Designing a nanobody against a helical patch of a YfbR-like 5'-deoxynucleotidase

A lone cysteine sits in a helical patch on the YfbR-like 5'-deoxynucleotidase of Pasteurella multocida, among leucines, phenylalanines, threonines and a few charged side chains. That patch is the site for the nanobody followed here. All structures and binding effects described are computed, and none has been measured.

The target sequence is: MAIYLTHSNRVINFQEPEKSDIHIDDIVHHLSMIPRFGGKLDRHYSVLDHSVYVGMIAKTFLKADDETAFAALMHDAQEAFLGDIPSRLKSLLPDYKAIEKSFEKVIQEKFNISMSETIKTFVKCADLLALKAEKEAFINTPID

The starting nanobody is: EVQLVESGGGLVQAGGSLRLSCVASGIGAGLDFMAWYRQPPGNERDWVATIDGDTTIYADSVKGRFTVSRDNAKNTLYLQMNSLEPEDTATYYCWDLEKDIWGQGTLVTVSS

Modelled complex:
Amino acid sequence: MAIYLTHSNRVINFQEPEKSDIHIDDIVHHLSMIPRFGGKLDRHYSVLDHSVYVGMIAKTFLKADDETAFAALMHDAQEAFLGDIPSRLKSLLPDYKAIEKSFEKVIQEKFNISMSETIKTFVKCADLLALKAEKEAFINTPID
Amino acid sequence: EVQLVESGGGLVQAGGSLRLSCVASGIGAGLDFMAWYRQPPGNERDWVATIDGDTTIYADSVKGRFTVSRDNAKNTLYLQMNSLEPEDTATYYCWDLEKDIWGQGTLVTVSS
């Protein structure tokens, strides 16, 4: 049994995540402590900071409705429990991706997040805009 | 390298229609995830629409009036603009979000 204790001492089973075990206070705390880009930046910039920025882009720049902006805000919430794994490494880890999808589903059910194709497109667009801005501001690399 | 070239802009009276084209060329060019933006004179760029695979999302100000389509055989993205209003006056750009490549834009002027 793969057991994990959260910041608030709640028990998470990685093989069978349950809505009753997932709480927003743990998500917020954990995401605030996880650095974006694996810690390579010269300053702290957390997954929580990124999540807020993606939500803001969806709401203010793309002018998405509140439901869609909330989906954007929460799109990386599973990382509170699973860590922030680079996408290219994640593609080599099918078991991790399967666990990640189960957490995404449970989180979506807990917080009533609908991921229609329209909402997914808004979230993807906001996430890429955030990534572009973050690279320009923090990584001092050429824009791709 | 990928290049994007917009065309089809011009002067049109309010209530009229225009169809903009964005031709993508170069190695790796594709139209799976593309956007239309516009920059009104003296203002910041506004998002108009994004196409992602078979899904298209639109800004509220253009929903129902503008339609994005693409022709993969011609490697061309289209923006059909109907019921044009003076507020639609802008330079229109296509954008490849993943490659962060913009076209040079095409001017649309809507007269009252």

In the starting model, the binder's framework residue Tyr37 rests on target Phe61, and its Trp47 lies against Phe61, Leu62 and Phe122. Phe33 of CDR1 covers target Lys124, Cys125 and Leu128. From CDR2, Asp52 touches target Thr121 and forms a salt bridge with Lys124, while Ile57 meets Thr121 and Phe122. From CDR3, Trp95 lies on target Leu129 and Lys132, and Asp100 pairs with that lysine while sitting near the like charge of target Glu136. Each design makes one change to the template, meaning the best design so far, and is compared with it.

Gly30Asn is predicted to improve binding. Neither glycine nor asparagine at this CDR1 position holds a steady contact with the target, so the contacts do not explain the gain. Replacing a flexible glycine might steady the loop, but that is a guess. Asn30 is carried forward in the template.

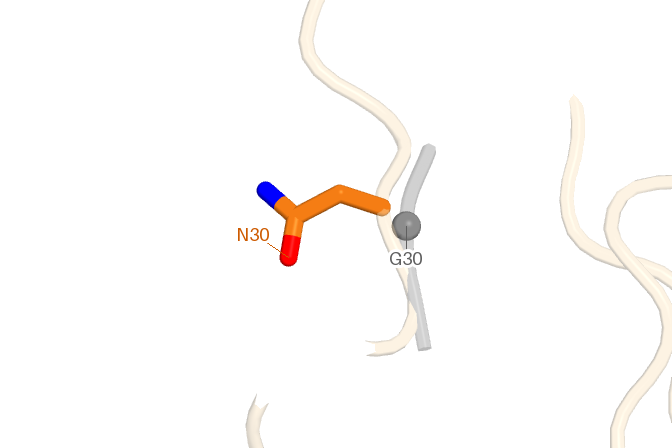
Gly30Asn, with the old side chain gray and the new one orange; target residues, blue in the close-ups, are too distant to appear here. The close-ups each come from a single predicted structure, whose polar contacts are dashed; the discussion ignores those that don't recur across predictions.

Glu98Gln is computed to be roughly neutral. This CDR3 glutamate only grazes target Lys124 and Leu128, and glutamine does the same. Since the change removes a charge while keeping the shape, that charge seems to contribute little in this template, despite the nearby lysine. Glu98 stays.

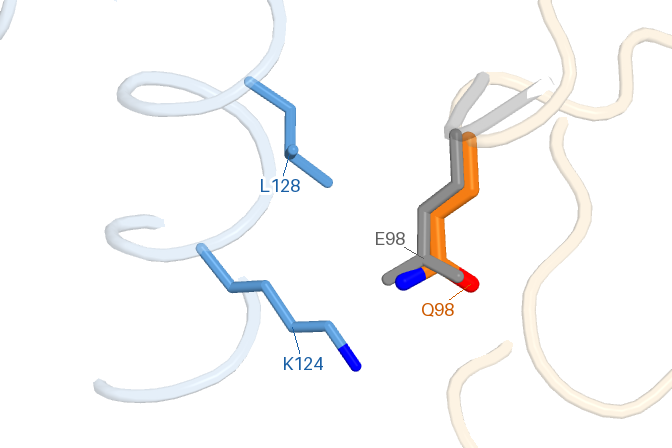
Glu98Gln beside target Lys124 and Leu128.

With Ile57Trp, the prediction is for severely impaired binding. In the template, the isoleucine nestles against target Thr118, Thr121 and Phe122, about one turn of helix. The tryptophan design cannot be placed reliably on the target, so there are no new contacts to read. A broad, rigid indole may simply be the wrong shape for this spot, and Ile57 is kept.

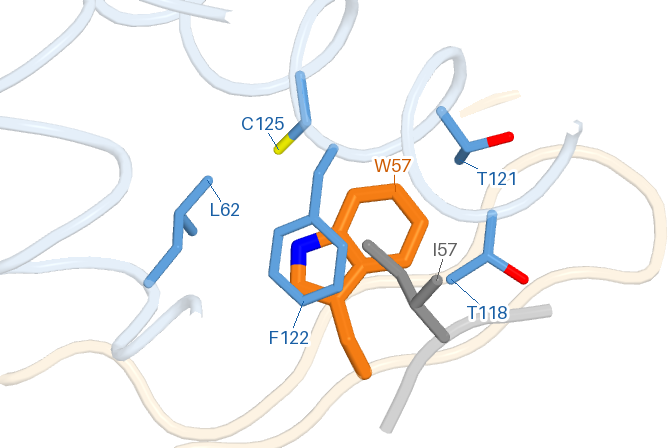
Ile57Trp with target Leu62, Thr118, Thr121, Phe122 and Cys125.

Asp52Glu is computed to be strongly unfavorable. The aspartate sits against target Thr121 and pairs with Lys124. Glutamate keeps the salt bridge, lies along the lysine and hydrogen bonds to Thr121, which looks perfectly respectable and does not account for the penalty. Perhaps the extra methylene can be accommodated only with strain. The template retains Asp52.

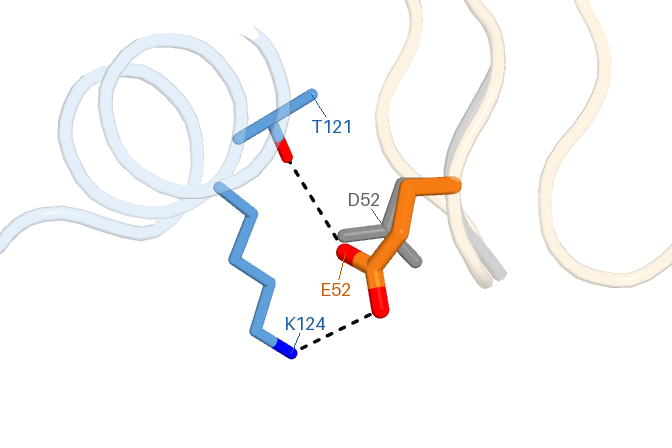
Asp52Glu next to target Thr121 and Lys124.

Glu98Trp is predicted to impair binding greatly. Where the glutamate brushes target Lys124 and Leu128, the tryptophan settles onto Leu128, and the nanobody shifts on the target. An aromatic ring on a leucine is ordinarily good chemistry, but making room for it probably disturbs the fit elsewhere. The change is dropped.

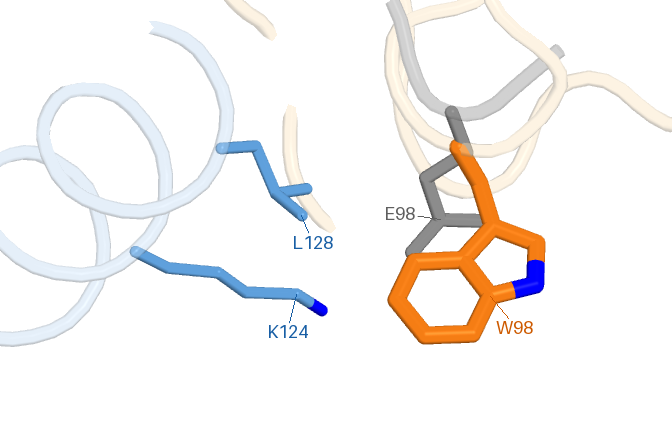
Glu98Trp with target Lys124 and Leu128.

For Ile57Val, the computed effect is highly unfavorable. Valine keeps the branching of isoleucine and is just one carbon smaller, yet the packing against target Thr118, Thr121 and Phe122 gives way to a model with no dependable binding arrangement. Taken with the tryptophan result, this suggests a close requirement for shape that hydrophobicity alone cannot meet. Ile57 remains.

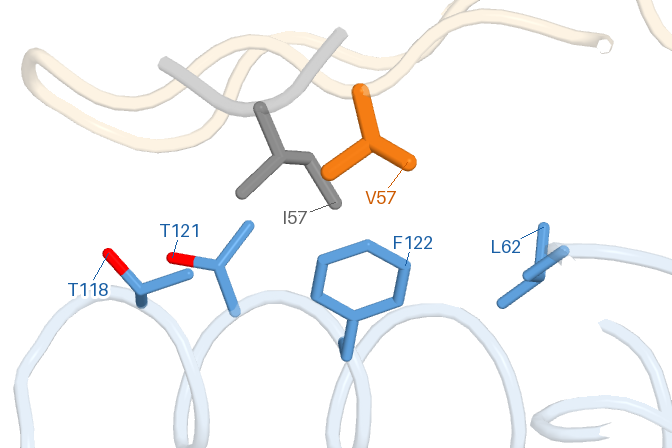
Ile57Val among target Leu62, Thr118, Thr121 and Phe122.

Leu97Ile is predicted to impair binding. In the template, this CDR3 leucine spans target Cys125, Leu128 and Leu129, whereas isoleucine reaches only Leu128. The isomers are equally bulky, but isoleucine branches closer to the backbone. The likely cost is that part of the nonpolar patch is uncovered with nothing gained in return, and the template keeps leucine.

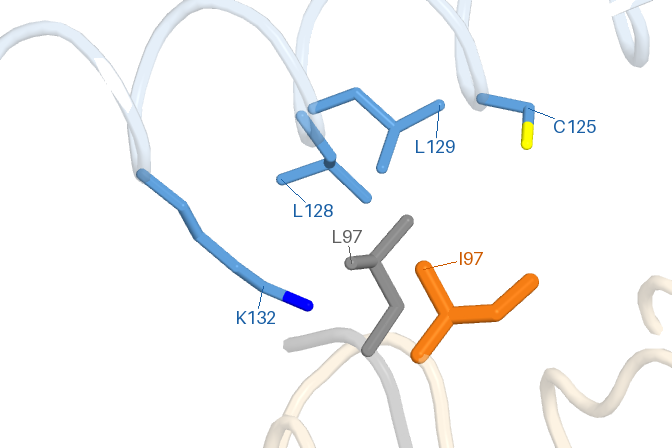
Leu97Ile facing target Cys125, Leu128, Leu129 and Lys132.

At the same position, Leu97Glu is computed to be unfavorable. Glutamate still lies against target Cys125 and Leu128, presumably through its methylene groups, but gives up Leu129. It also brings a carboxylate toward a nonpolar surface that offers little to replace the water around a charge. Either effect could contribute, and the change is not kept.

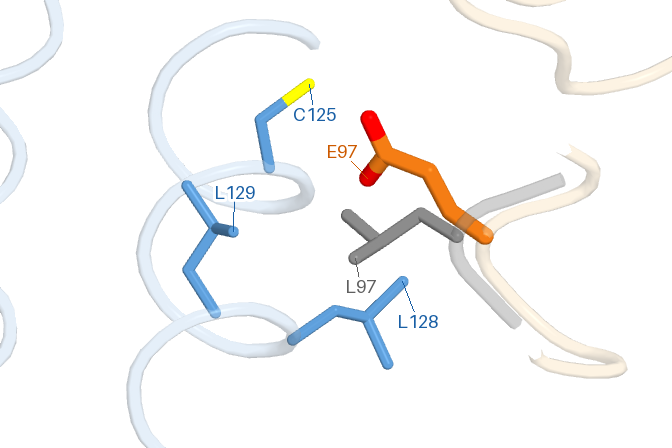
Leu97Glu with target Cys125, Leu128 and Leu129.

Asp52Lys is predicted to impair binding severely. The aspartate's contact with target Thr121 and salt bridge to Lys124 have no counterpart to inspect, because the modelled complex is too uncertain. Putting a positive charge opposite the target's lysine plausibly turns attraction into repulsion, although the glutamate result suggests that added length could also hurt. Asp52 stays.

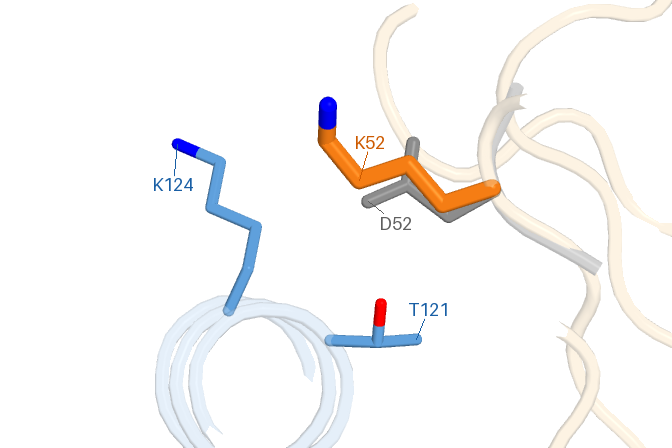
Asp52Lys beside target Thr121 and Lys124.

The change Leu97Asp is computed to be very unfavorable. Leucine's packing on target Cys125, Leu128 and Leu129 is replaced by no trustworthy placement at all. Aspartate has the charge of glutamate with less hydrocarbon to lay on the patch, which may be why it fares worse. The template is unchanged.

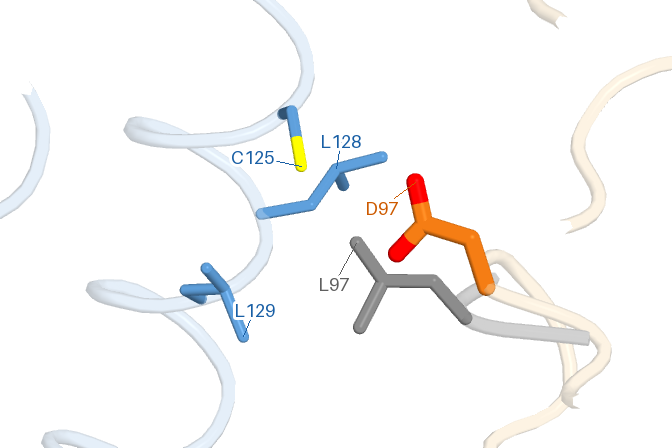
Leu97Asp, laid onto the template's pose, with target Cys125, Leu128 and Leu129.

Leu97Pro is predicted to impair binding by a wide margin. Proline holds on to target Leu128 but loses Cys125 and Leu129. The effects also spread, as binder Tyr37 leaves target Phe61 and binder Thr55 loses a contact it makes in the template with target Glu117. Proline's constrained backbone may reshape CDR3 and alter how the whole nanobody sits, and Leu97 is retained.

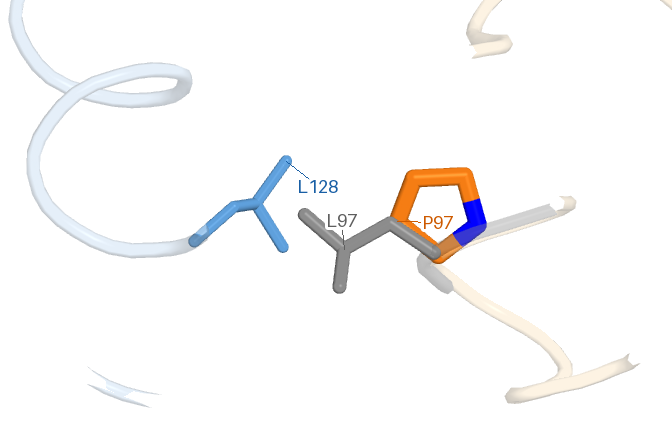
Leu97Pro near target Leu128, with the old binder laid onto the new pose.

Thr50Tyr is predicted to improve binding greatly. The threonine in CDR2 scarcely reaches target Thr121 and Cys125, while tyrosine packs directly against the cysteine. Binder Trp47 also gains a hydrogen bond to the backbone of target Phe61, and binder Leu97 gives up its own contact with Cys125. An aromatic ring is a good partner for a polarizable sulfur, and it probably fills space that threonine leaves empty. Tyr50 joins Asn30 in the template.

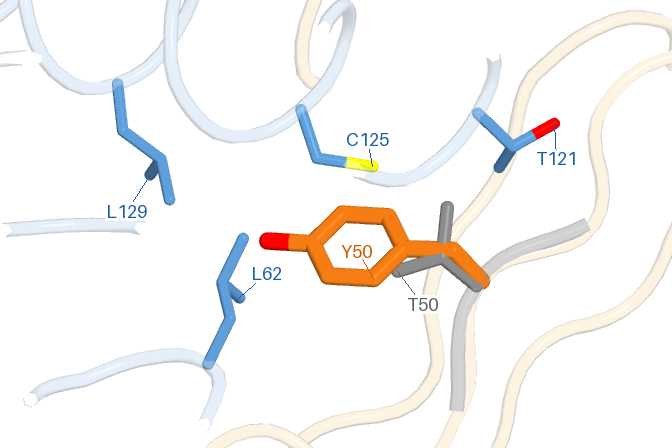
Thr50Tyr with target Leu62, Thr121, Cys125 and Leu129.

On this new template, Ile57Met is computed to be strongly unfavorable. Isoleucine here rests on target Thr121 and Phe122, and the methionine design finds no convincing way to sit on the target. Methionine is nonpolar and similar in volume, but it is unbranched and more flexible, which again points to isoleucine's particular shape. Ile57 is kept.

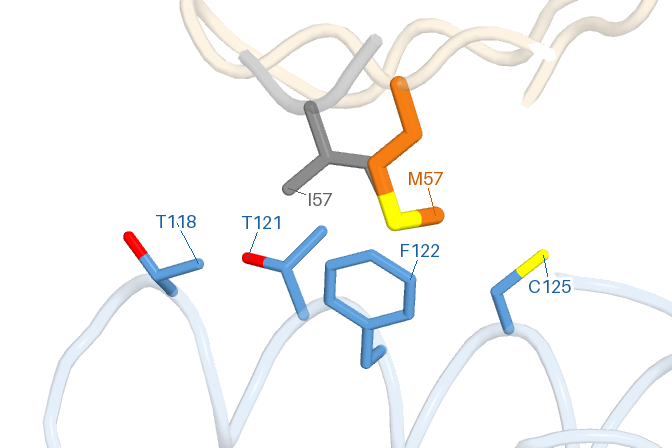
Ile57Met beside target Thr118, Thr121, Phe122 and Cys125.

Tyr50Ser is predicted to impair binding sharply. Serine makes only glancing contact with target Cys125, which the ring had covered. Binder Trp47 loses its hydrogen bond to the Phe61 backbone, and binder Leu97 comes away from target Leu128. Like threonine, serine offers a hydroxyl on a short side chain, so the benefit of tyrosine seems to lie in its bulk and reach. Tyr50 stays.

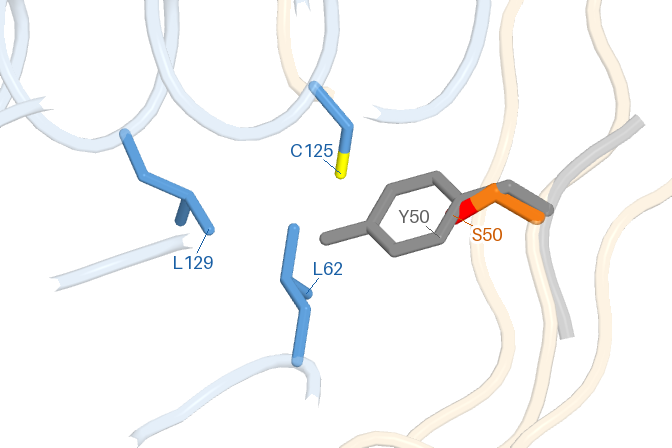
Tyr50Ser with target Leu62, Cys125 and Leu129.

The computed effect of Trp95Glu is unfavorable. Tryptophan lies across target Leu129 and Lys132, and glutamate trades that packing for a salt bridge to the lysine. Binder Tyr50 picks up target Leu62, but Tyr37 parts from target Phe61, Leu97 parts from target Leu129, and Asp52 loses the hydrogen bond it makes to target Thr121 in this template. The new ion pair apparently cannot repay the loss of a broad ring and the loosening elsewhere, and Trp95 is retained.

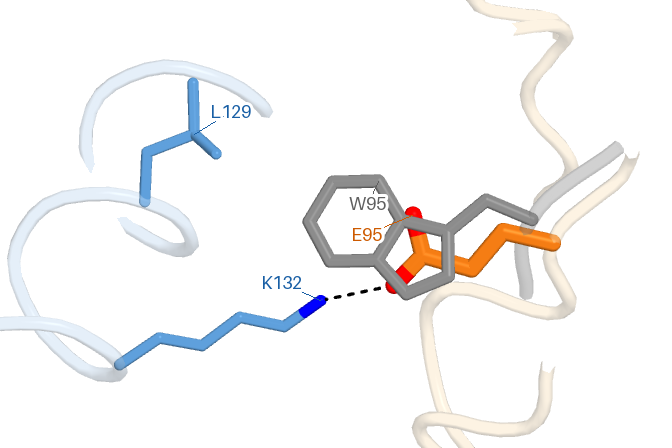
Trp95Glu next to target Leu129 and Lys132.

Leu97Val is predicted to leave binding about the same. Valine keeps target Leu128 and loses Leu129. Elsewhere, binder Glu98 gains a salt bridge to target Lys124, while binder Asp52 loses both its packing and its hydrogen bond with Thr121. These shifts may offset one another. With Tyr50 now covering Cys125, position 97 may also matter less than it does in the isoleucine design, though the different templates prevent a clean comparison. Leu97 remains.

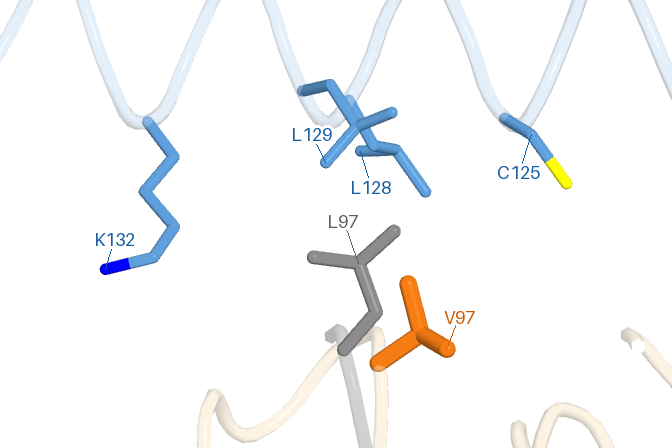
Leu97Val facing target Cys125, Leu128, Leu129 and Lys132.

With Tyr50Phe, computed binding is essentially unchanged. Phenylalanine keeps the contact with target Cys125 and adds Leu62. Against that, binder Trp47 leaves target Phe122, binder Leu97 leaves target Leu129, and the hydrogen bond from binder Asp52 to Thr121 disappears. The ring therefore appears to be the important part, with the hydroxyl dispensable. The template keeps Tyr50.

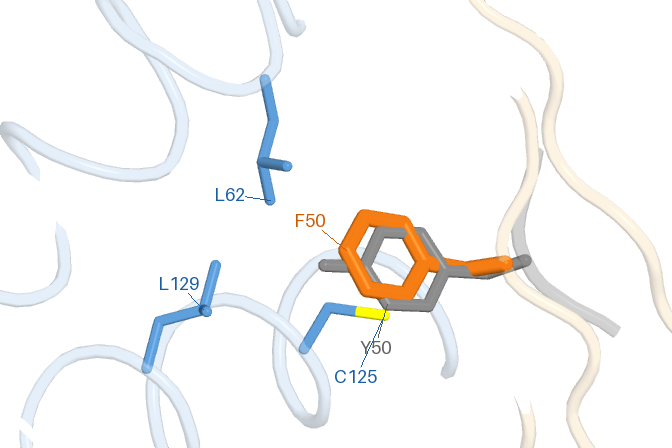
Tyr50Phe with target Leu62, Cys125 and Leu129.

Asp52Leu is computed to be highly unfavorable. In the template, aspartate lies against target Thr121 and Lys124, hydrogen bonding to the first and forming a salt bridge with the second. Leucine has a similar branched outline but can make neither polar interaction, and its design yields no reliable complex. The position most likely needs both the carboxylate and its short reach, and Asp52 stays.

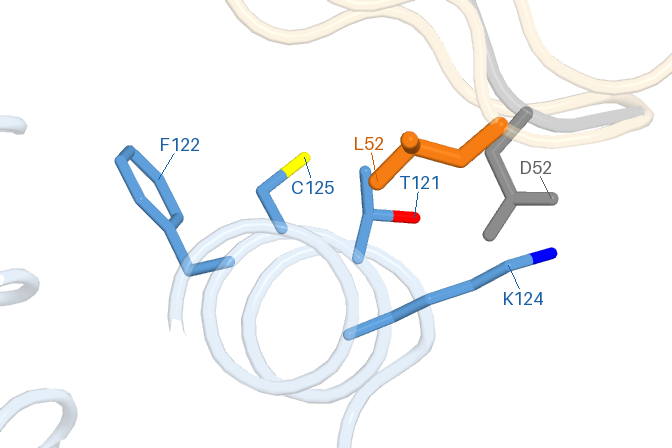
Asp52Leu, laid onto the template's pose, with target Thr121, Phe122, Lys124 and Cys125.

The best design overall is Gly30Asn + Thr50Tyr, which is predicted to bind far better than the starting nanobody and has a confidently modelled interface.

Its sequence is: EVQLVESGGGLVQAGGSLRLSCVASGIGANLDFMAWYRQPPGNERDWVAYIDGDTTIYADSVKGRFTVSRDNAKNTLYLQMNSLEPEDTATYYCWDLEKDIWGQGTLVTVSS

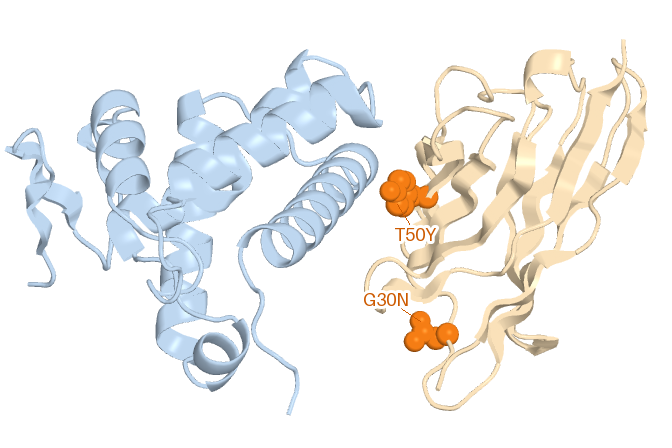
The whole final complex, with the target pale blue, the binder pale orange and the side chains from Gly30Asn + Thr50Tyr as orange spheres.

Against this target, the predictions favor a binder that covers the nonpolar middle of the site with rings. Binder position 50 should be tyrosine or phenylalanine, long enough to rest on target Cys125, and Trp95 is preferred over an acid on target Leu129 and Lys132. Binder Phe33 over Cys125 and Leu128, Tyr37 and Trp47 around Phe61, Thr55 on Glu117 and Asp100 on Lys132 complete the modelled interface, although no design tests them. Leucine suits binder position 97 opposite target Leu128 and Leu129, with valine tolerated in the Tyr50 template. Asparagine is favored over glycine at position 30, for reasons the contacts do not reveal.

The tightest predicted preferences are in CDR2, for aspartate at position 52 facing target Thr121 and Lys124, and for isoleucine at position 57 on Thr121 and Phe122. Even close chemical relatives are computed to be strongly unfavorable at both. The predictions also argue against small polar side chains at binder position 50, against acids, proline or isoleucine at 97, and against tryptophan at 98, where a new contact comes with a shift of the whole nanobody.